The target is a DUF4439 domain-containing protein from Aeromicrobium: MTSTETLQDWLALEHEAVWLYPVIGARYGALAERARRSYDDHGTVRDGLLTRLHQLKVEPVPPALSYDVGRVRTKGRAVAAARQLERDIAAVCLTLVGDSTDELRTYATRGLRRAALAELAWDGRPDAFPGLP

The starting binder is an antibody Fv: VH: DVQLQESGPSLVKPSQTLSLTCSVTGDSITSDYWSWIRKFPGNRLEYMGYVFSEELPFYNPSLKSRISITRDTSKNQYYLDLNSVTTEDTATYYCANHQLTYWGQGTLVTVSA VL: DIVLTQSPATLSVTPGNSVSLSCRASQSIENDLHWYQQKSHESPRLLIKAASTRVSGIPSRFSGSGSGTDFTLSINSVETEDFGMYFCQQNYIVPYTFGGGTKLEIK

Co-folded model of the target and the binder:
């Protein structure tokens, strides 16, 4: 019930990630390899969530009809959008850890670790220099 | 190691469609964004565009609606179609990965009556 | 589109001497500037990525510097194998663009 609702919230964010990262990589060549890795990783997570929801006999939430491209109009905004999305996924995974036990808690803990590492990979430094943007 | 090889006609008549194939070995076509670049007489390079999936191509606005870049994952190939060519499209055409670290050998295409 | 202006267009040099090639961007591209060498009848070869990072296998006589709008490729003690065309290229944002090139030729 609460855990199922949290799994659907997590899936919704993974759908957004599968949209966001190819768009970032397509526009900003310096981000392409990082974005491709994030795309691959989130695709795997999305597929795992779909499998779990099907096993629970729950209709998985679909991707949104559209997403806001304004968030990726500059390289700096794109990095910030990626970092915020990973932060949001970590928050959902943390909720699931708190609301679950046994194998599901272990699954949610792996998701939390993955999102935390991804947030660090998207640390907000589009040019590798500290300070200005 | 990743290798790219262009193939297609070396001569195309004006108003026809220029069609080229890039064959990729040493990596899956699904693992990267795949680019087309051309070099005009006089050493000017132009990035033409890329394909990642059928839903995520990019085309240089300078080519407008004349360009299409597609892929075939079962053949591990991607393609360039350039419609309505003129003599100004005479160039050496290269395929490359997204970071432009691996390039094909290039193929000269001449547009002439 | 981001315009990359290379200078000089042609650079004549005696082997053993050092040279610097300039690339100027029409707006800041941070360090998303790359340098290529292209010899006659060959494909472009990446030398320097991200303004200053030499690619594995490229001789140490090649170095890159700059950020923002002004970039330099330096070749210390030019060798006969270095003659050819040099291009800068930006991947800060699509469409990616190239400079007009500098021809390095024997004096």
């Amino acid at each position: 019930m609460t855990s199922t609702e949290t799994l659907q919230d997590w899936l919704a964010l993974e759908h957004e990630a599968v949209w966001l990262y190819p768009v970032i990589g397509a526009r900003y060549g310096a981000l392409a390899e990082r974005a491709r890795r994030s795309y691959d990783d989130h695709g795997t997570v999305r597929d795992g969530l779909l499998t779990r929801l099907h096993q629970l006999k729950v209709e998985p939430v679909p991707p949104a009809l559209s997403y806001d491209v304004g968030r990726v109009r500059t390289k700096g905004r794109a990095v910030a959008a990626a970092r915020q999305l990973e932060r949001d996924i970590a928050a959902v995974c943390l909720t699931l850890v708190g609301d679950s036990t046994d194998e599901l808690r272990t699954y949610a803990t792996r998701g939390l670790r993955r999102a935390a590492l991804a947030e660090l990979a998207w640390d907000g430094r589009p040019d590798a220099f500290p300070g200005l943007p | 190691d990743v290798q790219l090889q262009e193939s297609g006609p070396s001569l195309v008549k004006p108003s026809q469609t220029l069609s080229l194939t890039c064959s990729v070995t040493g990596d899956s076509i699904t693992s990267d964004y795949w680019s087309w670049i051309r070099k005009f007489p006089g050493n000017r390079l132009e990035y033409m565009g890329y394909v990642f999936s059928e839903e995520l191509p990019f085309y240089n606005p300078s080519l407008k609606s004349r360009i299409s870049i597609t892929r075939d994952t079962s053949k591990n190939q991607y393609y360039l179609d350039l419609n309505s060519v003129t003599t100004e499209d005479t160039a050496t055409y290269y395929c490359a990965n997204h970071q432009l670290t691996y390039w094909g050998q290039g193929t000269l295409v001449t547009v002439s009556a | 589109d981001i315009v990359l202006t290379q200078s000089p267009a042609t650079l004549s040099v005696t082997p053993g001497n050092s040279v610097s090639l300039s690339c100027r961007a029409s707006q800041s591209i941070e360090n998303d500037l790359h340098w290529y060498q292209q010899k006659s009848h060959e494909s472009p070869r990446l030398l320097i990525k991200a303004a200053s990072t030499r690619v594995s296998g490229i001789p140490s006589r090649f170095s890159g510097s700059g950020s923002g709008t002004d970039f330099t490729l330096s070749i210390n003690s030019v060798e006969t194998e270095d003659f050819g065309m040099y291009f800068c290229q930006q991947n800060y944002i699509v469409p990616y663009t190239f400079g007009g090139g500098t021809k390095l030729e024997i004096k």

The site is mostly helical, running from target P22 to Y39, with Y28 in a loop and K75 contributed by a more distant helix. Residues are numbered sequentially along each chain, not by an antibody scheme. Binder residues carry the prefix VH or VL, and unprefixed residues belong to the target.

At the outset, VH Y33, VH Y50, VH F52 and VH L56 cover a patch formed by P22, G25, A26 and Y39. VH Y50 and VH H98 hydrogen-bond to the backbone of A26 and G25, respectively. CDR-L3 runs alongside R27, Y28 and G29, while VL E30 and VL D32 form salt bridges with K75. Each step alters the parent, meaning the best design up to that point. All structures and effects on binding are computed estimates, untested by experiment.

## Step 1: VH F52M + VH H98Y + VL I93Q

In the event of these changes, affinity for the target will probably fall sharply. In the parent, VH F52 rests against P22 and Y39, VH H98 bonds to the G25 backbone and touches A32, and VL I93 lies against Y28. The variant cannot be placed reliably on the target, so its contacts are unknown and no single change can be blamed. The parent stays.

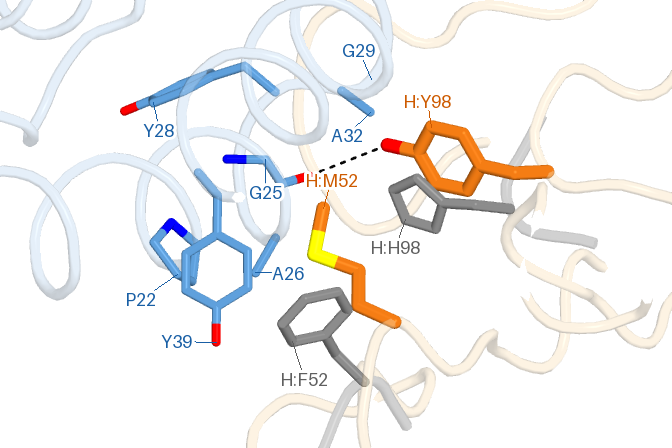
VH H98Y and VH F52M near P22, G25, A32 and Y39, with old side chains gray, new ones orange and target residues blue. Here and below, any dashes link polar atoms that lie close in one sampled model; the text follows the consensus of the predictions, so the two can differ.

## Step 2: VL N91F + VL I93S

Predicted binding strength for this variant is lower than for the parent, which is kept. VL F91 preserves the backbone-to-backbone hydrogen bond with G29 and extends to A30, and VL S93 still meets Y28. Although VH H98 gains contact with A26, VH Y50 loses its bond to that residue and VL Y96 lets go of G29. The bulky phenyl ring may displace its neighbors, but the serine could also contribute.

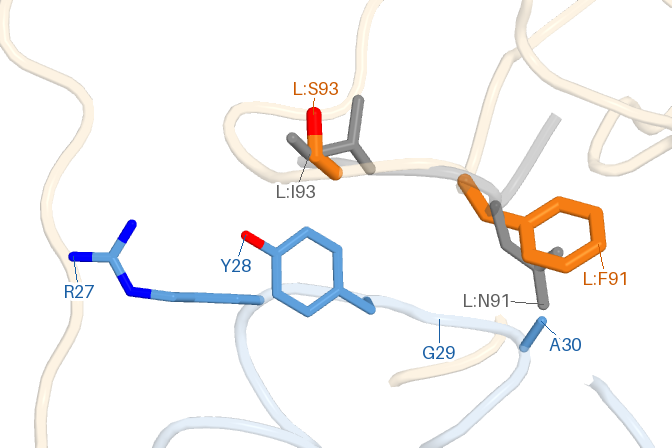
VL N91F and VL I93S beside R27, Y28, G29 and A30.

## Step 3: VL I93Y

If the binder takes on VL I93Y, its engagement with the target will likely be impaired. The tyrosine touches R27 as well as Y28, so a loss of contact does not explain the result. A large ring may simply fit this spot less comfortably than a compact aliphatic group. The isoleucine stays.

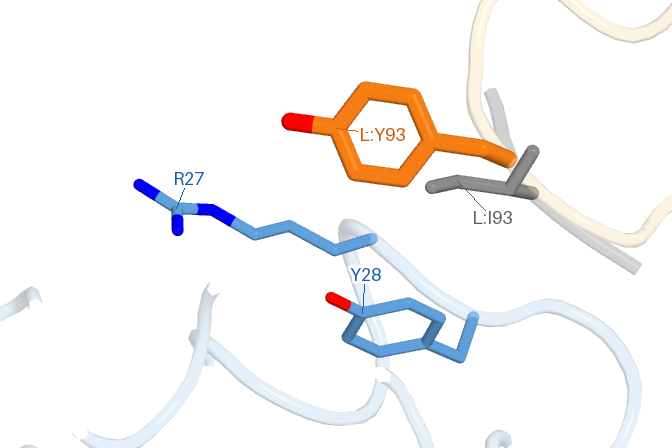
VL I93Y next to R27 and Y28.

## Step 4: VH Y33F + VH Y50Q

The complex with this variant is predicted to be tighter than the parent's. VH F33 covers G25 and A26 just as the tyrosine does, without the hydroxyl. VH Q50 maintains the hydrogen bond to the A26 backbone but gives up the ring's contact with that residue. Less bulk or a more nonpolar cover may suit this patch of small residues, though this step cannot separate the two. Both changes pass into the new parent.

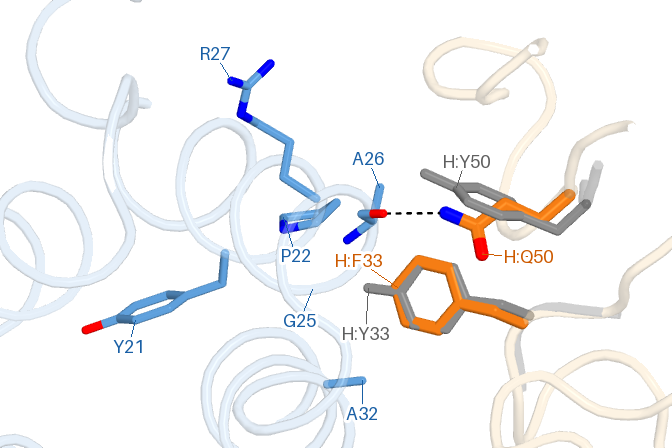
VH Y33F and VH Y50Q with P22, G25, A26 and R27.

## Step 5: VH S31N + VH L56S + VL I93T

In the presence of these changes, modeled binding appears essentially unaffected. VH S31 makes a backbone hydrogen bond to R36, whereas the asparagine only grazes it. VH S56 and VL T93 keep their predecessors' contacts with P22 and Y28, and VH H98 picks up a bond to the G25 backbone. Smaller polar residues seem tolerable at VH 56 and VL 93, unless gains and losses are cancelling. The parent is retained.

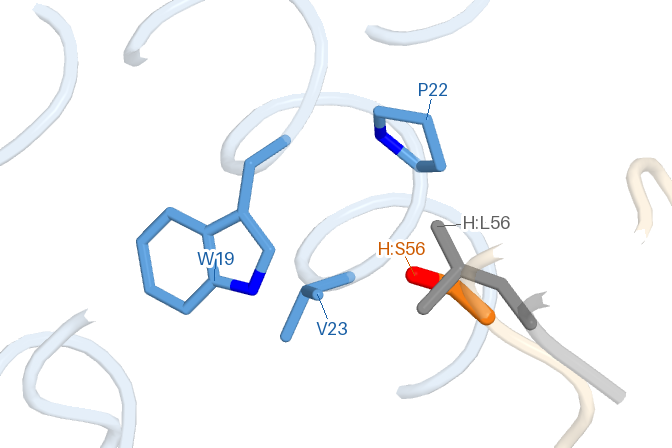
VH L56S near W19, P22 and V23.

## Step 6: VL I93V

With VL I93V, affinity will probably stay put. Valine is one carbon shorter than isoleucine, shares its β-branching and still lies against Y28. Set beside step 3, this suggests that a compact branched side chain is enough here. The change offers no clear gain and is not carried forward.

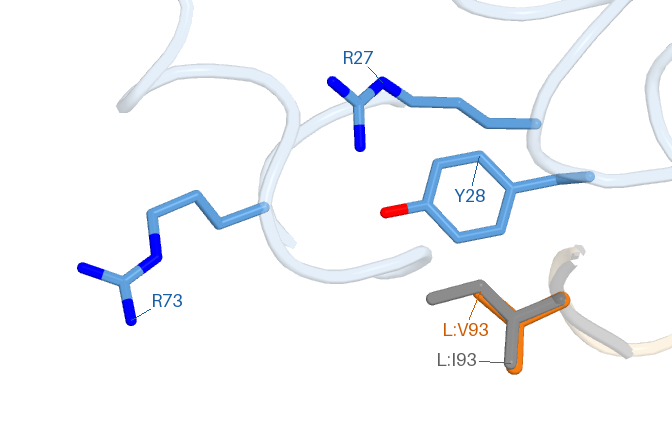
VL I93V with R27, Y28 and R73.

## Step 7: VH D32N + VH P57R + VH T101D

Computed binding strength for this variant is higher than for the parent. VH D32 hardly reaches R36, whereas the neutral asparagine settles against it. VH F33 extends its contact to P22, and VH S31 loses its backbone bond to R36.

Neither VH 57 nor VH 101 holds a lasting contact with the target, before or after, so any effect of theirs is presumably indirect, perhaps through loop shape. Credit belongs to the set as a whole, and all three changes enter the new parent.

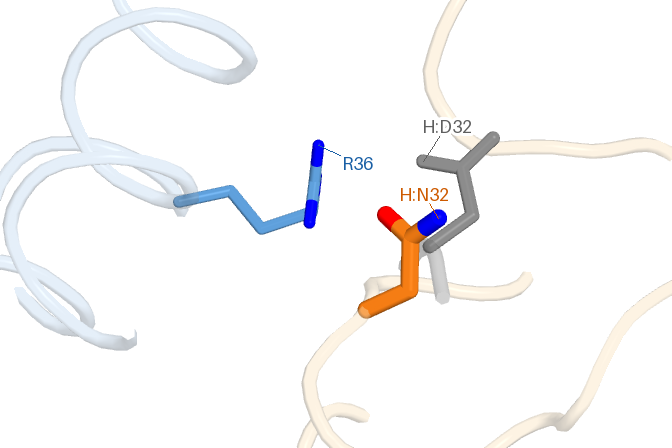
VH D32N beside R36.

## Step 8: VL P95N

If the binder acquires VL P95N, its hold on the target will likely weaken. Neither residue makes persistent contact with the target, so the explanation must be sought elsewhere. Proline restricts the backbone, and this one sits between VL V94, which bonds to the R27 backbone, and VL Y96, which faces G29. It plausibly keeps CDR-L3 in shape for those interactions, and it is retained.

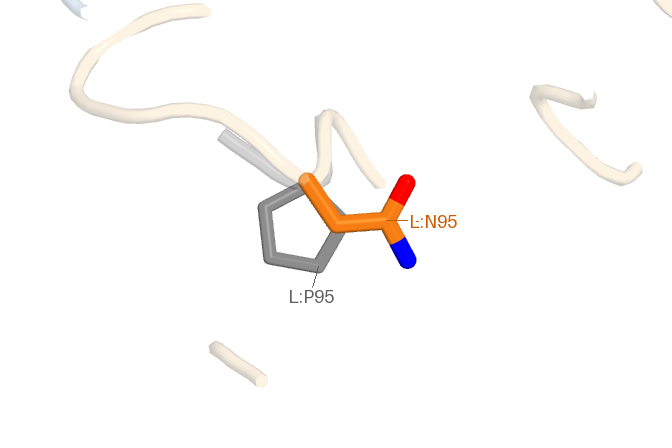
VL P95N, with no target residue close enough to be drawn.

## Step 9: VL N91T

The VL N91T variant is expected to bind far less tightly than the parent. The backbone hydrogen bond with G29 survives, but the threonine no longer fits closely against that residue, and VH L56 loses touch with V23. Glycine has no side chain, so a partner must approach its main chain closely. Asparagine seems to have the right shape for this, while threonine's branch may get in the way. The parent stands.

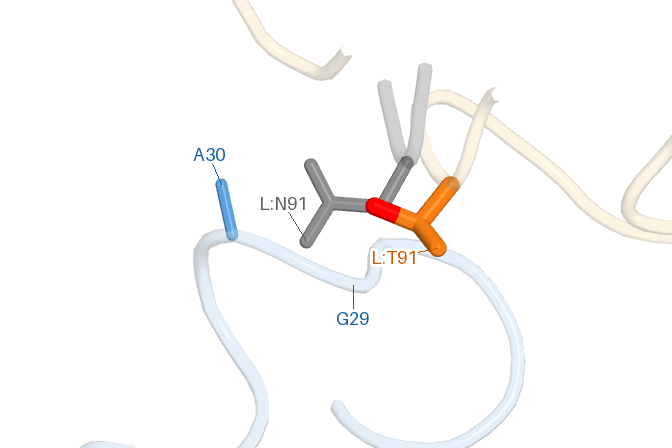
VL N91T next to G29 and A30.

## Step 10: VH F33H + VL E30Y + VL Y92F

In the presence of these changes, predicted binding is greatly diminished. No trustworthy model of the complex emerges, so only the parent's contacts can guide interpretation. There, VH F33 covers P22, G25 and A26, VL E30 pairs with K75, and VL Y92 lies against the same lysine. The changes remove a carboxylate and a hydroxyl near K75 and put a polar ring over a nonpolar patch. Any of these could matter, and none is kept.

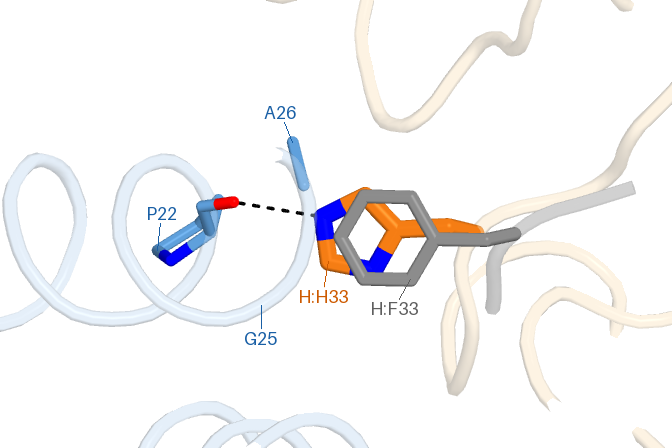
VH F33H near P22, G25 and A26.

## Step 11: VH F33Y

In the event of VH F33Y, affinity will probably remain about the same. The restored tyrosine still covers G25 and A26, and exchanges nonpolar contact with P22 for a hydrogen bond to its backbone. Either ring therefore seems to serve, which hints that the gain in step 4 comes mainly from VH Y50Q, although the background now differs. The parent keeps its phenylalanine.

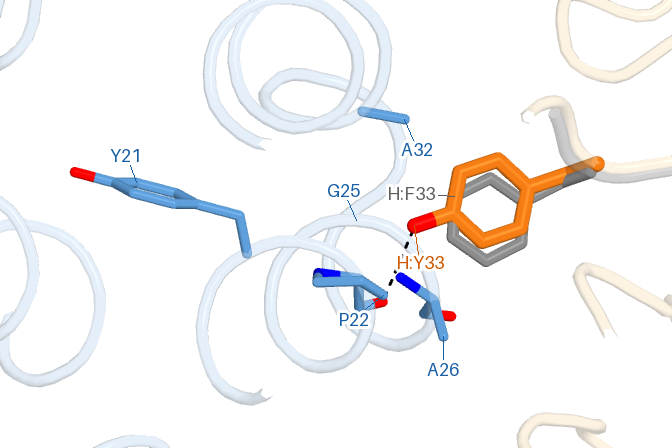
VH F33Y with P22, G25 and A26.

## Step 12: VH Q50Y + VH F52Y + VH L56D

Binding strength for this variant is predicted to be far below the parent's, and its position on the target is uncertain. In the parent, VH Q50 bonds to the A26 backbone, VH F52 meets P22 and Y39, and VH L56 touches P22, V23 and A26. A charged aspartate against such nonpolar residues is a plausible liability, since burying it means stripping away water. The two tyrosines may also contribute. All three changes are discarded.

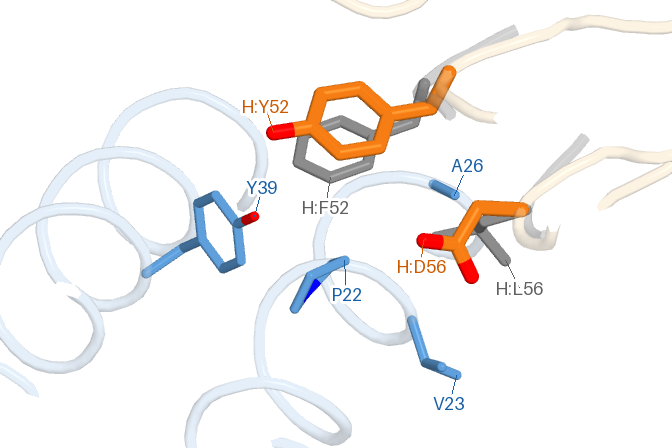
VH F52Y and VH L56D near P22, V23, A26 and Y39.

## Step 13: VH Q50V

If the binder takes on VH Q50V, its engagement will likely be enhanced. Valine cannot make glutamine's hydrogen bond to the A26 backbone and only brushes that residue. VH H98 now bonds to that backbone instead, while VL Y96 loses its bond to G29.

The progression from tyrosine to glutamine to valine suggests that less bulk at VH 50 lets the surrounding residues seat better. The position's own hydrogen bond appears dispensable. This variant becomes the parent.

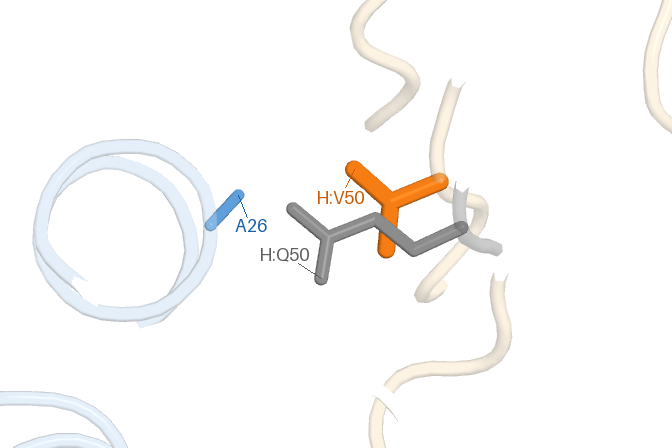
VH Q50V beside A26.

## Step 14: VH F33H

The complex with the VH F33H variant is modeled as much weaker than the parent's. Yet the histidine still covers G25 and A26 and hydrogen-bonds to R36 and to the backbone of P22 and A26. VL Y96 even regains its bond to G29.

Added hydrogen bonds need not pay for burying a polar group. Since both phenylalanine and tyrosine serve here, the broader, more hydrophobic six-membered ring is probably what counts. This change alone might also account for step 10, and it is not adopted.

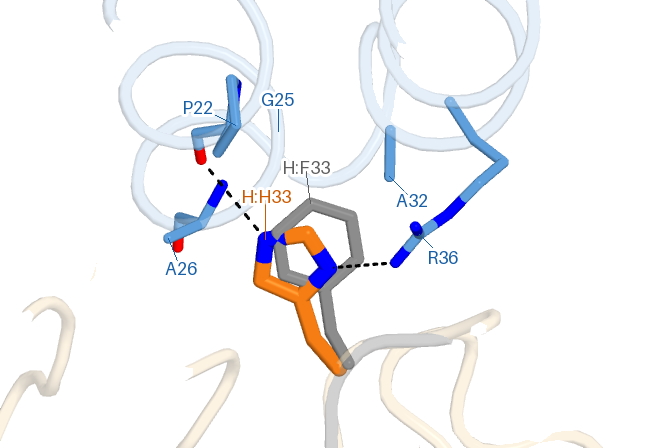
VH F33H with P22, G25, A26 and R36.

## Step 15: VL D32I + VL I93L

In the presence of this pair, computed binding drops steeply, and no dependable binding arrangement is found. Isoleucine cannot replace the salt bridge from VL D32 to K75, which makes it the more obvious suspect. However, leucine branches differently from the VL I93 that lies against Y28, and neither change is tested alone. The parent remains.

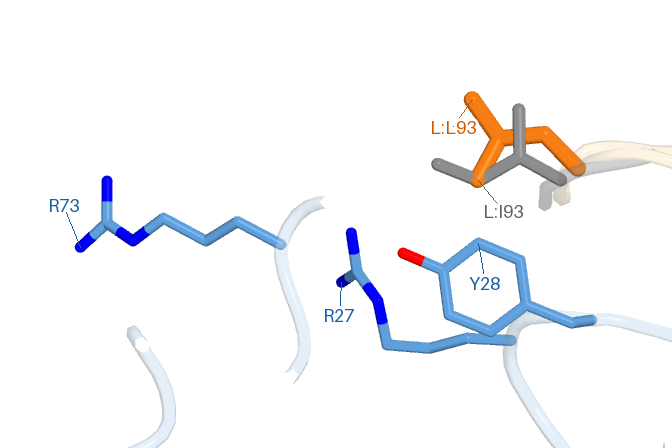
VL I93L near R27, Y28 and R73.

## Step 16: VH L56F + VL N91K + VL Y92I

With these changes, affinity will probably decrease greatly. VH F56 keeps P22 but trades V23 for W19, and VH S31 recovers its backbone bond to R36. VL K91 preserves the backbone bond with G29 but loses the close fit, as threonine does. VL I92 only skims R27, Y28 and K75, whereas the tyrosine lies firmly against K75.

The salt bridge from VL D32 to K75 also disappears, perhaps because the new lysine competes for the aspartate. The disruption seems centered on VL, though blame cannot be assigned to one change. The parent is kept.

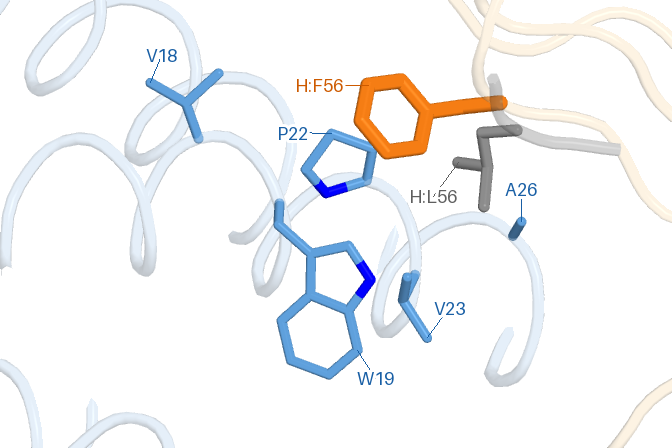
VH L56F with W19, P22, V23 and A26.

## The resulting design

The best design is the variant from step 13: VH: DVQLQESGPSLVKPSQTLSLTCSVTGDSITSNFWSWIRKFPGNRLEYMGVVFSEELRFYNPSLKSRISITRDTSKNQYYLDLNSVTTEDTATYYCANHQLDYWGQGTLVTVSA VL: DIVLTQSPATLSVTPGNSVSLSCRASQSIENDLHWYQQKSHESPRLLIKAASTRVSGIPSRFSGSGSGTDFTLSINSVETEDFGMYFCQQNYIVPYTFGGGTKLEIK

It differs from the start by VH D32N + VH Y33F + VH Y50V + VH P57R + VH T101D, with VL unchanged. Its interface is modeled with confidence, and its predicted binding is far stronger than that of the starting Fv.

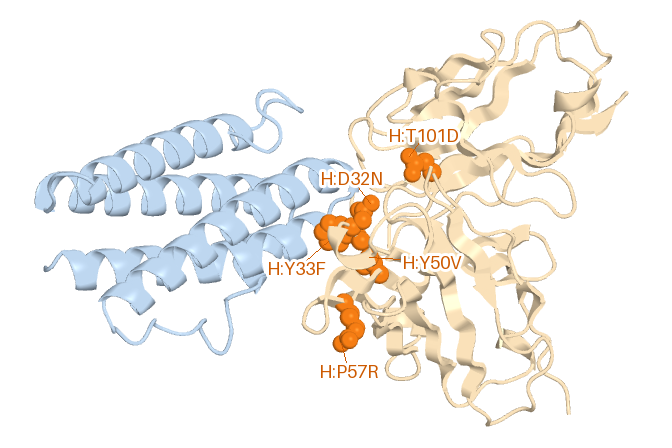
The whole final complex, with the target pale blue, the binder pale orange and side chains that differ from the start as orange spheres.

## What the target asks of a binder

Over P22, G25 and A26, the predictions favor phenylalanine or tyrosine at VH 33 and a small nonpolar residue at VH 50, with VH H98 bonding to the exposed backbone. VH F52 and VH L56 complete the cover of P22, V23 and Y39, though neither is tested alone. The combination VH N32 + VH R57 + VH D101 is favored as a set.

Along R27 to G29, they favor an intact CDR-L3, with asparagine at VL 91, isoleucine or valine at VL 93, and proline at VL 95, while VL V94 supplies a backbone bond and VL Y96 rests against G29. Around K75, they support keeping the acidic VL E30 and VL D32 and the aromatic VL Y92, although this evidence comes only from combined changes.

The clearest things to avoid are histidine at VH 33, threonine at VL 91, tyrosine at VL 93 and asparagine at VL 95. A negative charge at VH 56 is also suspect. Across this site, the predictions favor a close fit against small residues and backbone over simply adding bulk or hydrogen bonds.